# Nanobody substitutions against the toxin RelE

A binder for this site on the bacterial addiction module toxin RelE has to cover hydrophobic side chains while satisfying the charges around them. The target's strands expose L52, V63, L67, Y74 and I76, but the same surface carries basic K8, R47, R61, R77 and R81 and acidic E6, E50 and E65. All structures and outcomes here are computed predictions, with no experimental check behind them.

Target sequence: MAWKVEYKQGVLKDVSGLDRQVQRRLKKFIEELSQQDDPRLKGKALRGAERLWRYRVDDYRIVCEILDQTITIYVIRIGHRKDIYL

Starting nanobody: QVQLQESGGGLVQAGGSLRLSCAASGSTDGIVAMGWYRQAPGKQREFVAISMARGNEYAGSVKGRFTISRDNAKNTVYLQMNSLEPEDTAVYYCNVILVFDDYWGQGTQVTVSA

Co-folded model of the target and the binder:
Amino acid sequence: MAWKVEYKQGVLKDVSGLDRQVQRRLKKFIEELSQQDDPRLKGKALRGAERLWRYRVDDYRIVCEILDQTITIYVIRIGHRKDIYL
Amino acid sequence: QVQLQESGGGLVQAGGSLRLSCAASGSTDGIVAMGWYRQAPGKQREFVAISMARGNEYAGSVKGRFTISRDNAKNTVYLQMNSLEPEDTAVYYCNVILVFDDYWGQGTQVTVSA
Repeated sequence: MAWKVEYKQGVLKDVSGLDRQVQRRLKKFIEELSQQDDPRLKGKALRGAERLWRYRVDDYRIVCEILDQTITIYVIRIGHRKDIYL
Repeated sequence: QVQLQESGGGLVQAGGSLRLSCAASGSTDGIVAMGWYRQAPGKQREFVAISMARGNEYAGSVKGRFTISRDNAKNTVYLQMNSLEPEDTAVYYCNVILVFDDYWGQGTQVTVSA
């Protein structure tokens, strides 16, 4: 069963400014994540919260809320390890 | 570089209420969540509540008694604590979560007497 992927305002714009190879890697990761029975298994829970999860793709981190009621992965932010302005 | 200012702690009798506040300043643009944690003497810091983009989450021990809310214009998170019990006695910490880092307040003491 596939999870729906939604993006918080501005996330897709920020990704569009990245190198195309990086965009493909992030897109592939998110697509693979959406096909998991439990997308939490690929990431790490933040601060003990059940719905807030962080994922690692190279030097990038992806923060999502995992919404069981709507079977939705809501992407909140994508950031570069050494760049706090992404 | 986020600075946190907590307030609202104190001494209260069992059954009473307190409201905690935490104002964030500095580089607040990257904040993905704001929340509250607590630490009683001799125990590990534990999750209390968190405010996220699509809702809030509570620890089971406080659900129904505590309410988290957020004023995004002021970058301030609140914790309304009702029906307080002596077991709620702890230092309460504001936590602000960004993508790679998080920040902690200095903590505010909440003491609930029988």

Numbering is sequential along each chain rather than by an antibody scheme, and both chains have an R54.

In the starting model, the binder's CDR2 lies against target A49 to L52, E65 and Y74. CDR1 reaches target I76 and R77 through V32, while CDR3 covers target R61, V63 and G79 to R81. Framework Y37 and W104 join CDR3 residues I97 and D102 around target R47. Every substitution is in the binder, and each candidate is built on and compared with the running best, initially this design.

## E57Y

E57Y is predicted to weaken binding. The original CDR2 glutamate rests against target A49 and E50 and hydrogen-bonds to the backbone of E50 and R51, despite the like charge of E50. The tyrosine variant has no reliable pose, so it is only an inference that those bonds are worth more than relief from the repulsion.

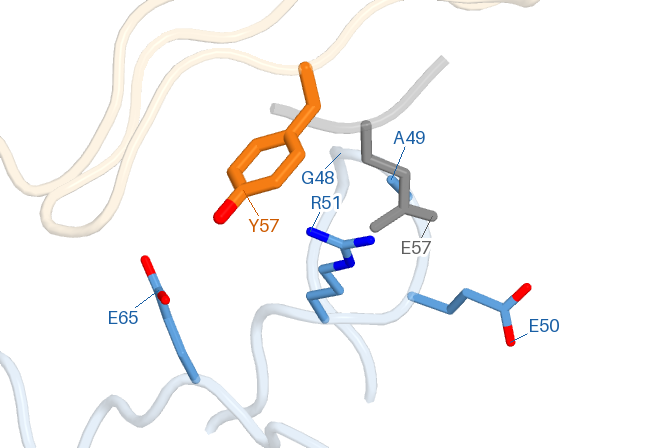
E57Y near target A49, E50 and R51, with the old side chain gray, the new one orange and target residues blue. In every panel, a dashed line is a polar contact in that particular model; some don't hold up in repeat predictions, and the text doesn't count them.

## E57W + F100S

E57W + F100S ranks about level with the running best. W57 gives up the glutamate's hydrogen bonds and leans on target R51. In CDR3, F100 covers target R61 and G79 to R81, whereas the small serine touches only R81 and bonds to its backbone. The binder gains contacts with target G48, R54 and I78 but loses some with E6 and E65, so gains and losses may cancel.

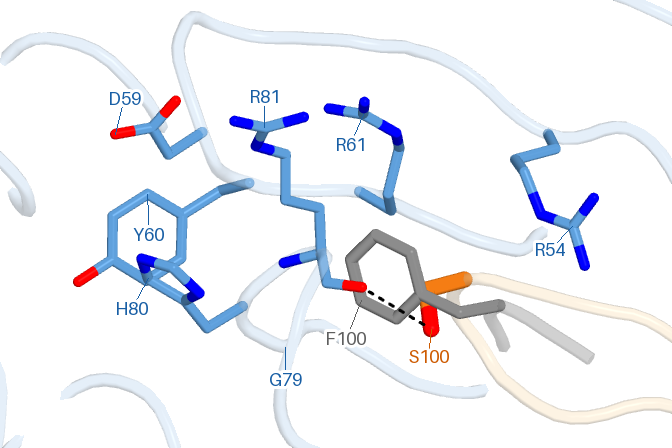
F100S beside target R61, G79, H80 and R81.

## A53K

A53K is expected to make a much weaker binder. In CDR2, A53 touches target Y74 and hydrogen-bonds through its backbone to target E65. No dependable pose emerges with lysine. A long, positive side chain near target K8 plausibly brings repulsion or crowding.

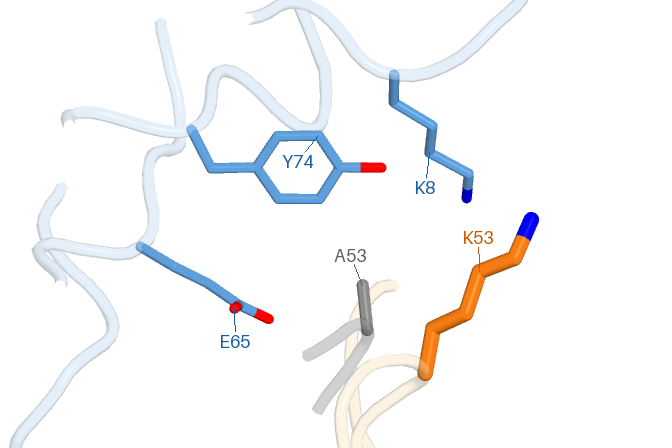
A53K among target K8, E65 and Y74.

## R54N + F100P

R54N + F100P is predicted to destabilize the complex. The binder's R54, in CDR2, forms a salt bridge with target E6, lies against L67 and Y74, and bonds through its backbone to R51 and E65. Asparagine keeps the backbone bonds and packing and adds a bond to target E65, but loses the salt bridge. P100 exchanges the phenylalanine's broad coverage for target I84 alone, and binder I97 leaves target R47. Either substitution could be responsible.

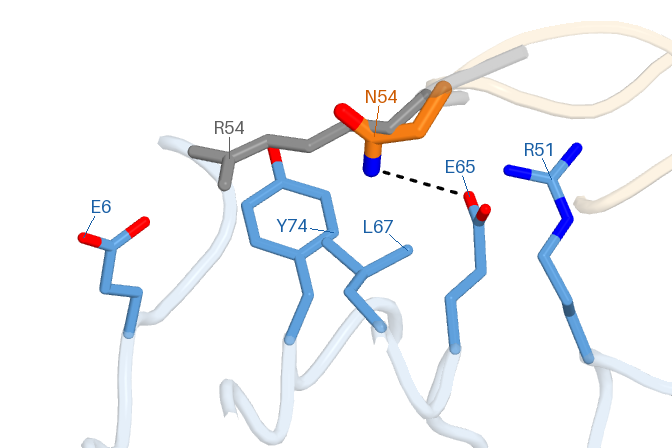
R54N with target E6, R51, E65, L67 and Y74.

## A33F

A33F ranks lower than the running best. This CDR1 alanine only grazes target L52, and the phenylalanine variant cannot be placed with confidence. A ring might fill space beside a leucine, but the result suggests that this position lacks the room.

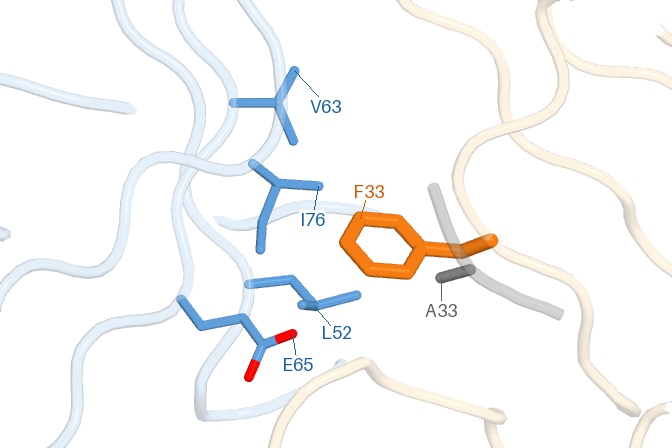
A33F facing target L52, V63, E65 and I76.

## I50S + A53K

I50S + A53K is predicted to bind far more weakly. Serine removes the hydrophobic CDR2 side chain that rests on target A49, and lysine again replaces the alanine beside target Y74. The pose is uncertain. Since A53K alone carries a large predicted penalty, the pair says little about position 50.

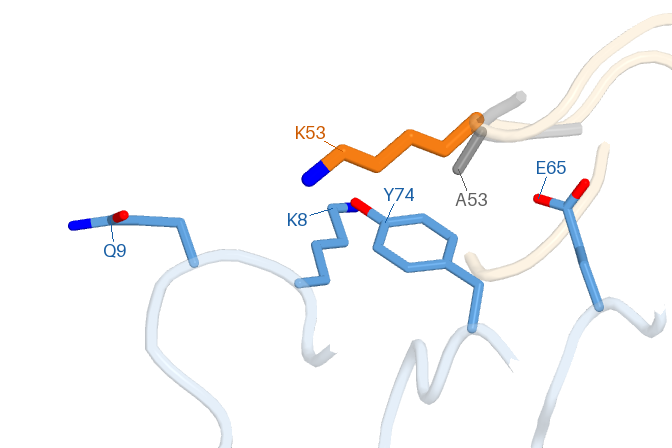
A53K near target K8, E65 and Y74, with the variant laid onto the earlier design's pose.

## N95F + F100W

N95F + F100W is predicted to be harmless, with no clear benefit. At the base of CDR3, F95 turns a glancing contact with target R47 into packing. W100 still covers target R61, H80 and R81, also reaches Y60 and I84, and bonds to the G79 backbone. The added aromatic contact does not show in the outcome.

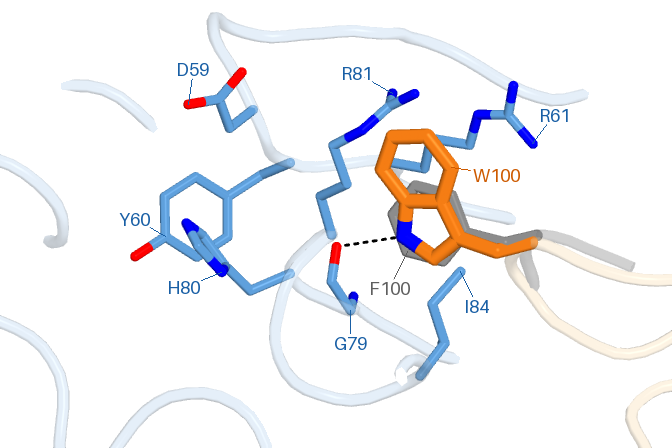
F100W among target Y60, R61, G79, H80, R81 and I84.

## A53D + F100Y

A53D + F100Y is expected to be a much stronger binder and becomes the running best. D53 keeps the alanine's contacts while adding a salt bridge to target K8 and a hydrogen bond to target Y74. Y100 preserves the phenylalanine's packing, extends it to target I84, and hydrogen-bonds to target R61 and the backbones of D59 and R81.

Both substitutions supply polar partners where the old side chains had none to offer. An acid beside target K8 also fits the poor result for lysine at position 53, though the credit cannot be divided between the two changes.

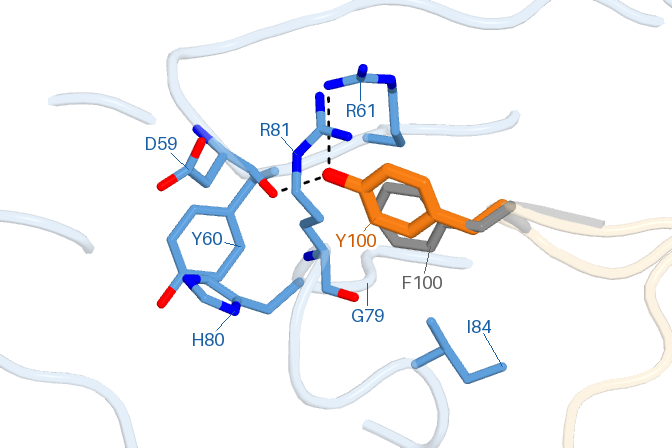
F100Y with target D59, R61, G79, H80, R81 and I84.

## D29T + E57N

D29T + E57N is predicted to be harmful. CDR1 position 29 only brushes target R77 with either side chain. N57 removes the like charge beside target E50 but holds no stable contact, forfeiting the glutamate's packing and hydrogen bonds. Binder V32, I97 and V99 also lose contacts with target R77, R47 and G79, respectively. The losses at position 57 are a plausible cause, but are not isolated.

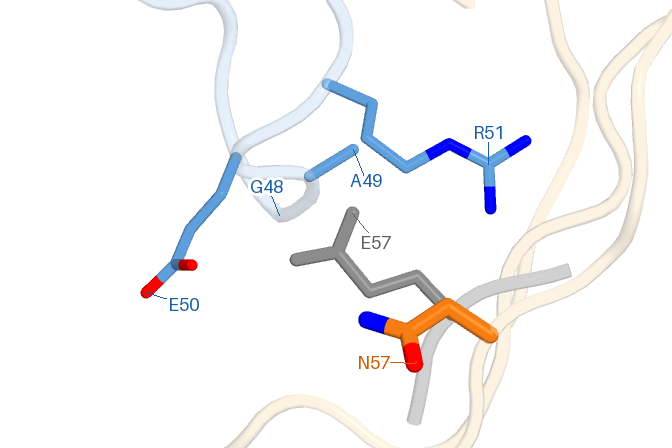
E57N beside target G48, A49, E50 and R51.

## R54P + E57A

R54P + E57A ranks far lower, and the model finds no convincing pose. Proline cannot form the salt bridge to target E6, lacks a backbone NH and restricts the CDR2 loop. Alanine cannot make the glutamate's bonds to the target E50 and R51 backbone. Stripping both sets of interactions probably undermines this loop's hold.

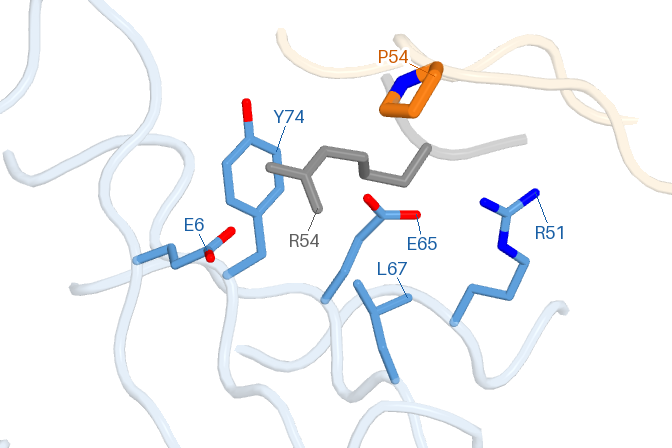
R54P near target E6, R51, E65, L67 and Y74.

## D53G + R54Y

D53G + R54Y is predicted to destabilize the complex severely. These substitutions remove the neighboring CDR2 charges that pair with target K8 and E6, and glycine may also loosen the loop. Without a trustworthy pose, it is unclear whether tyrosine can take over the arginine's packing against target L67 and Y74.

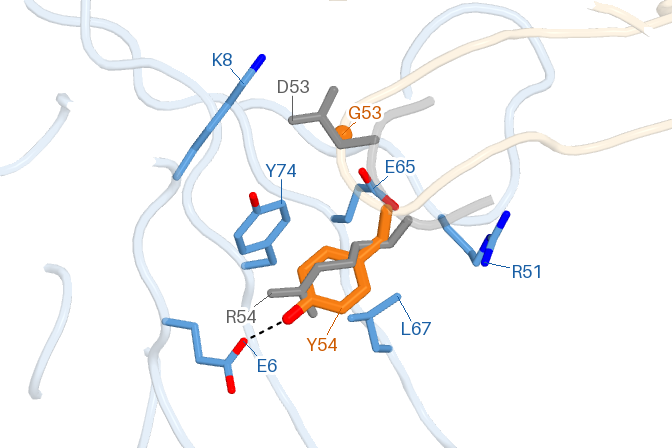
D53G and R54Y with target E6, K8, E65, L67 and Y74.

## A33G + D102Q

A33G + D102Q is expected to be a far weaker binder, and its pose is unresolved. Glycine removes a methyl group that hardly meets target L52, while neutral glutamine cannot reproduce the CDR3 salt bridge from D102 to target R47. The lost charge pair is the more obvious explanation, but added flexibility in CDR1 could also contribute.

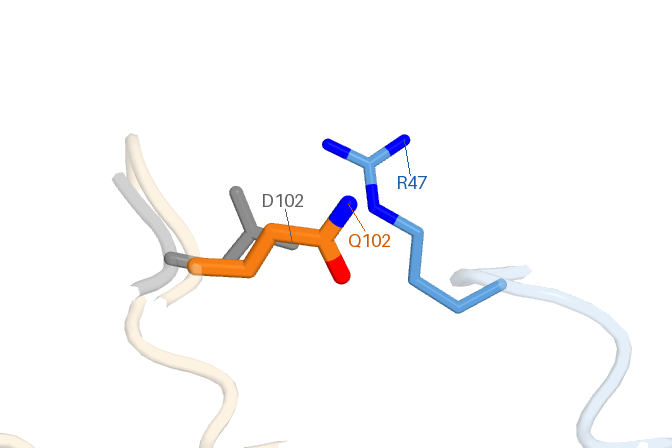
D102Q beside target R47.

## S27A + L98Y

S27A + L98Y is predicted to bind more tightly, and both substitutions are carried forward. CDR1 position 27 has no persistent target contact before or after. In CDR3, L98 has none either, and Y98 just grazes target L86. Binder Y100 gains a backbone hydrogen bond to target R54. These small changes do not clearly explain the gain, which may reflect how the loops sit.

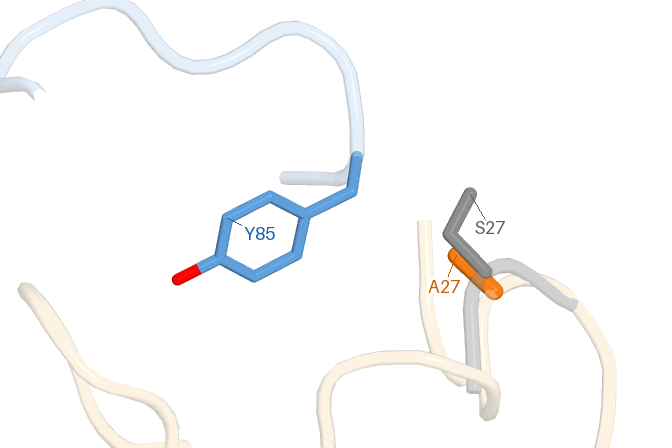
S27A near target Y85.

## R54H + V99I

R54H + V99I ranks lower than the running best. H54 retains the backbone bonds to target R51 and E65 and the packing on E65, L67 and Y74, but loses the salt bridge to E6. In CDR3, I99 adds target I78 to the valine's contacts with R61, V63, R77 and G79. Binder G55 and Y100 gain hydrogen bonds, while Y100 loses its bond to target R54. As with N54, a lower rank accompanies the missing salt bridge, though neither candidate tests it alone.

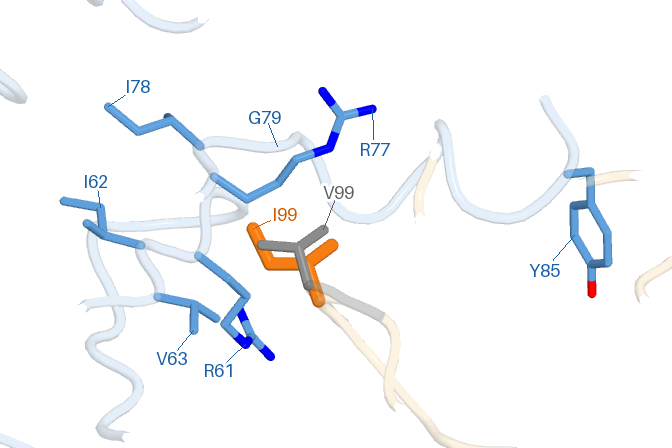
V99I among target R61, V63, R77, I78 and G79.

## A27H

A27H leaves predicted binding essentially unchanged and is not kept. Histidine reaches target Y85, which the alanine does not steadily touch, and binder D29 gains a backbone bond to target R77. These contacts at the edge of the interface apparently bring little net benefit.

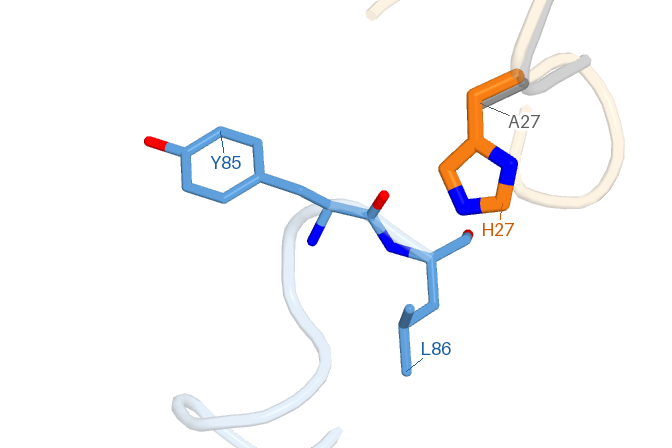
A27H beside target Y85 and L86.

## Y100Q

Y100Q is predicted to stabilize the complex and becomes the running best. In the preceding design, Y100 bonds through its backbone to target R54, hydrogen-bonds to R61, and lies against R61, H80 and R81. Glutamine keeps both bonds but packs only against target R81. Meanwhile, binder V2, A27 and Y103 come to rest on target Y85. A slimmer, flexible side chain may preserve the polar contacts while letting the neighboring loops settle against the target's C-terminal end.

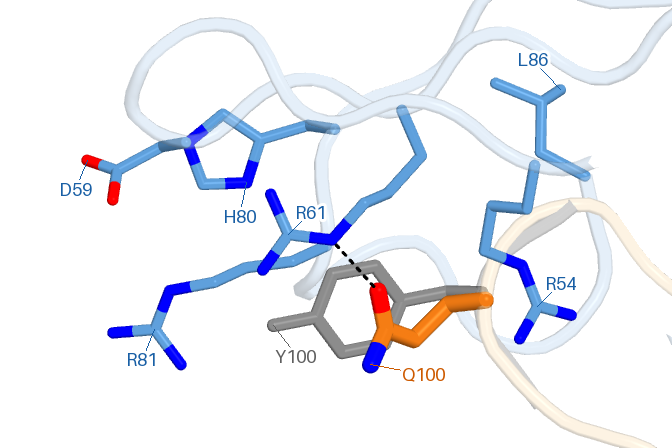
Y100Q with target R54, R61, H80 and R81.

## E57D

E57D is predicted to bind more weakly. Aspartate keeps the bond to the target E50 backbone and remains close to that residue's like charge, but loses the bond to R51 and the packing on A49 and E50. Binder Q100 also loses its backbone bond to target R54. With charge unchanged, the likely problem is that aspartate is a methylene too short to reproduce the glutamate's contacts.

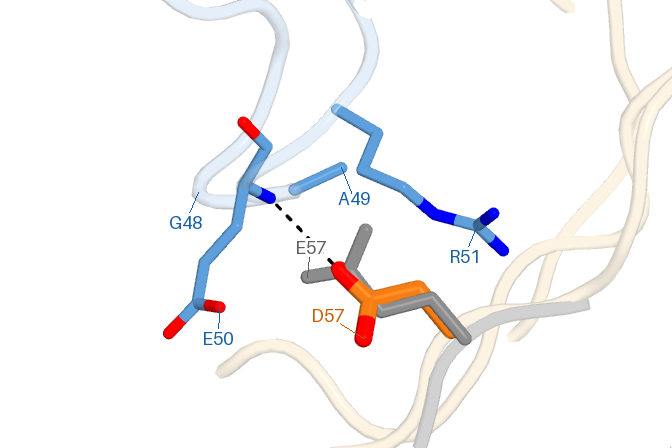
E57D near target G48, A49, E50 and R51.

## The resulting design

The best design overall carries S27A + A53D + L98Y + F100Q. It ranks far higher than the start, and its interface is predicted with confidence. In this model, binder Q1 and Y98 join V2, A27 and Y103 around target Y85.

Final nanobody: QVQLQESGGGLVQAGGSLRLSCAASGATDGIVAMGWYRQAPGKQREFVAISMDRGNEYAGSVKGRFTISRDNAKNTVYLQMNSLEPEDTAVYYCNVIYVQDDYWGQGTQVTVSA

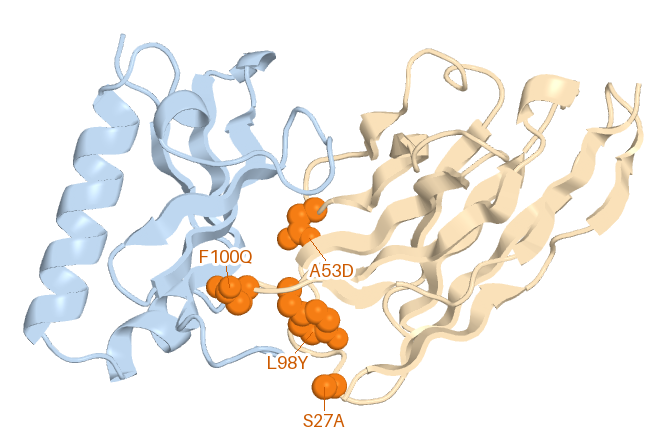
The whole final complex, with the target pale blue, the binder pale orange and side chains that differ from the start as orange spheres.

## What the predictions favor against RelE

The predictions favor matched charges around a hydrophobic center. The binder's D53 pairs with target K8, its R54 with target E6, and its D102 with target R47, although the evidence for each comes from combined substitutions. Binder V32, I50, M52 and V99 provide nonpolar packing, while framework Y37 and W104 flank target R47.

At binder position 57, glutamate is favored for its apparent reach to the target E50 and R51 backbone, despite the nearby like charge. At position 100, a polar side chain that bonds to target R61 is favored, with glutamine ranking above tyrosine. A27 and Y98 are supported as a pair and end up beside target Y85.

The predictions argue against lysine at binder position 53, phenylalanine at 33, and tyrosine or aspartate at 57. Removing the charge at 53, 54 or 102 also looks risky. Extra bulk or contact alone is a poor guide here, since H27 and the F95 and W100 pair add contacts without improving predicted binding.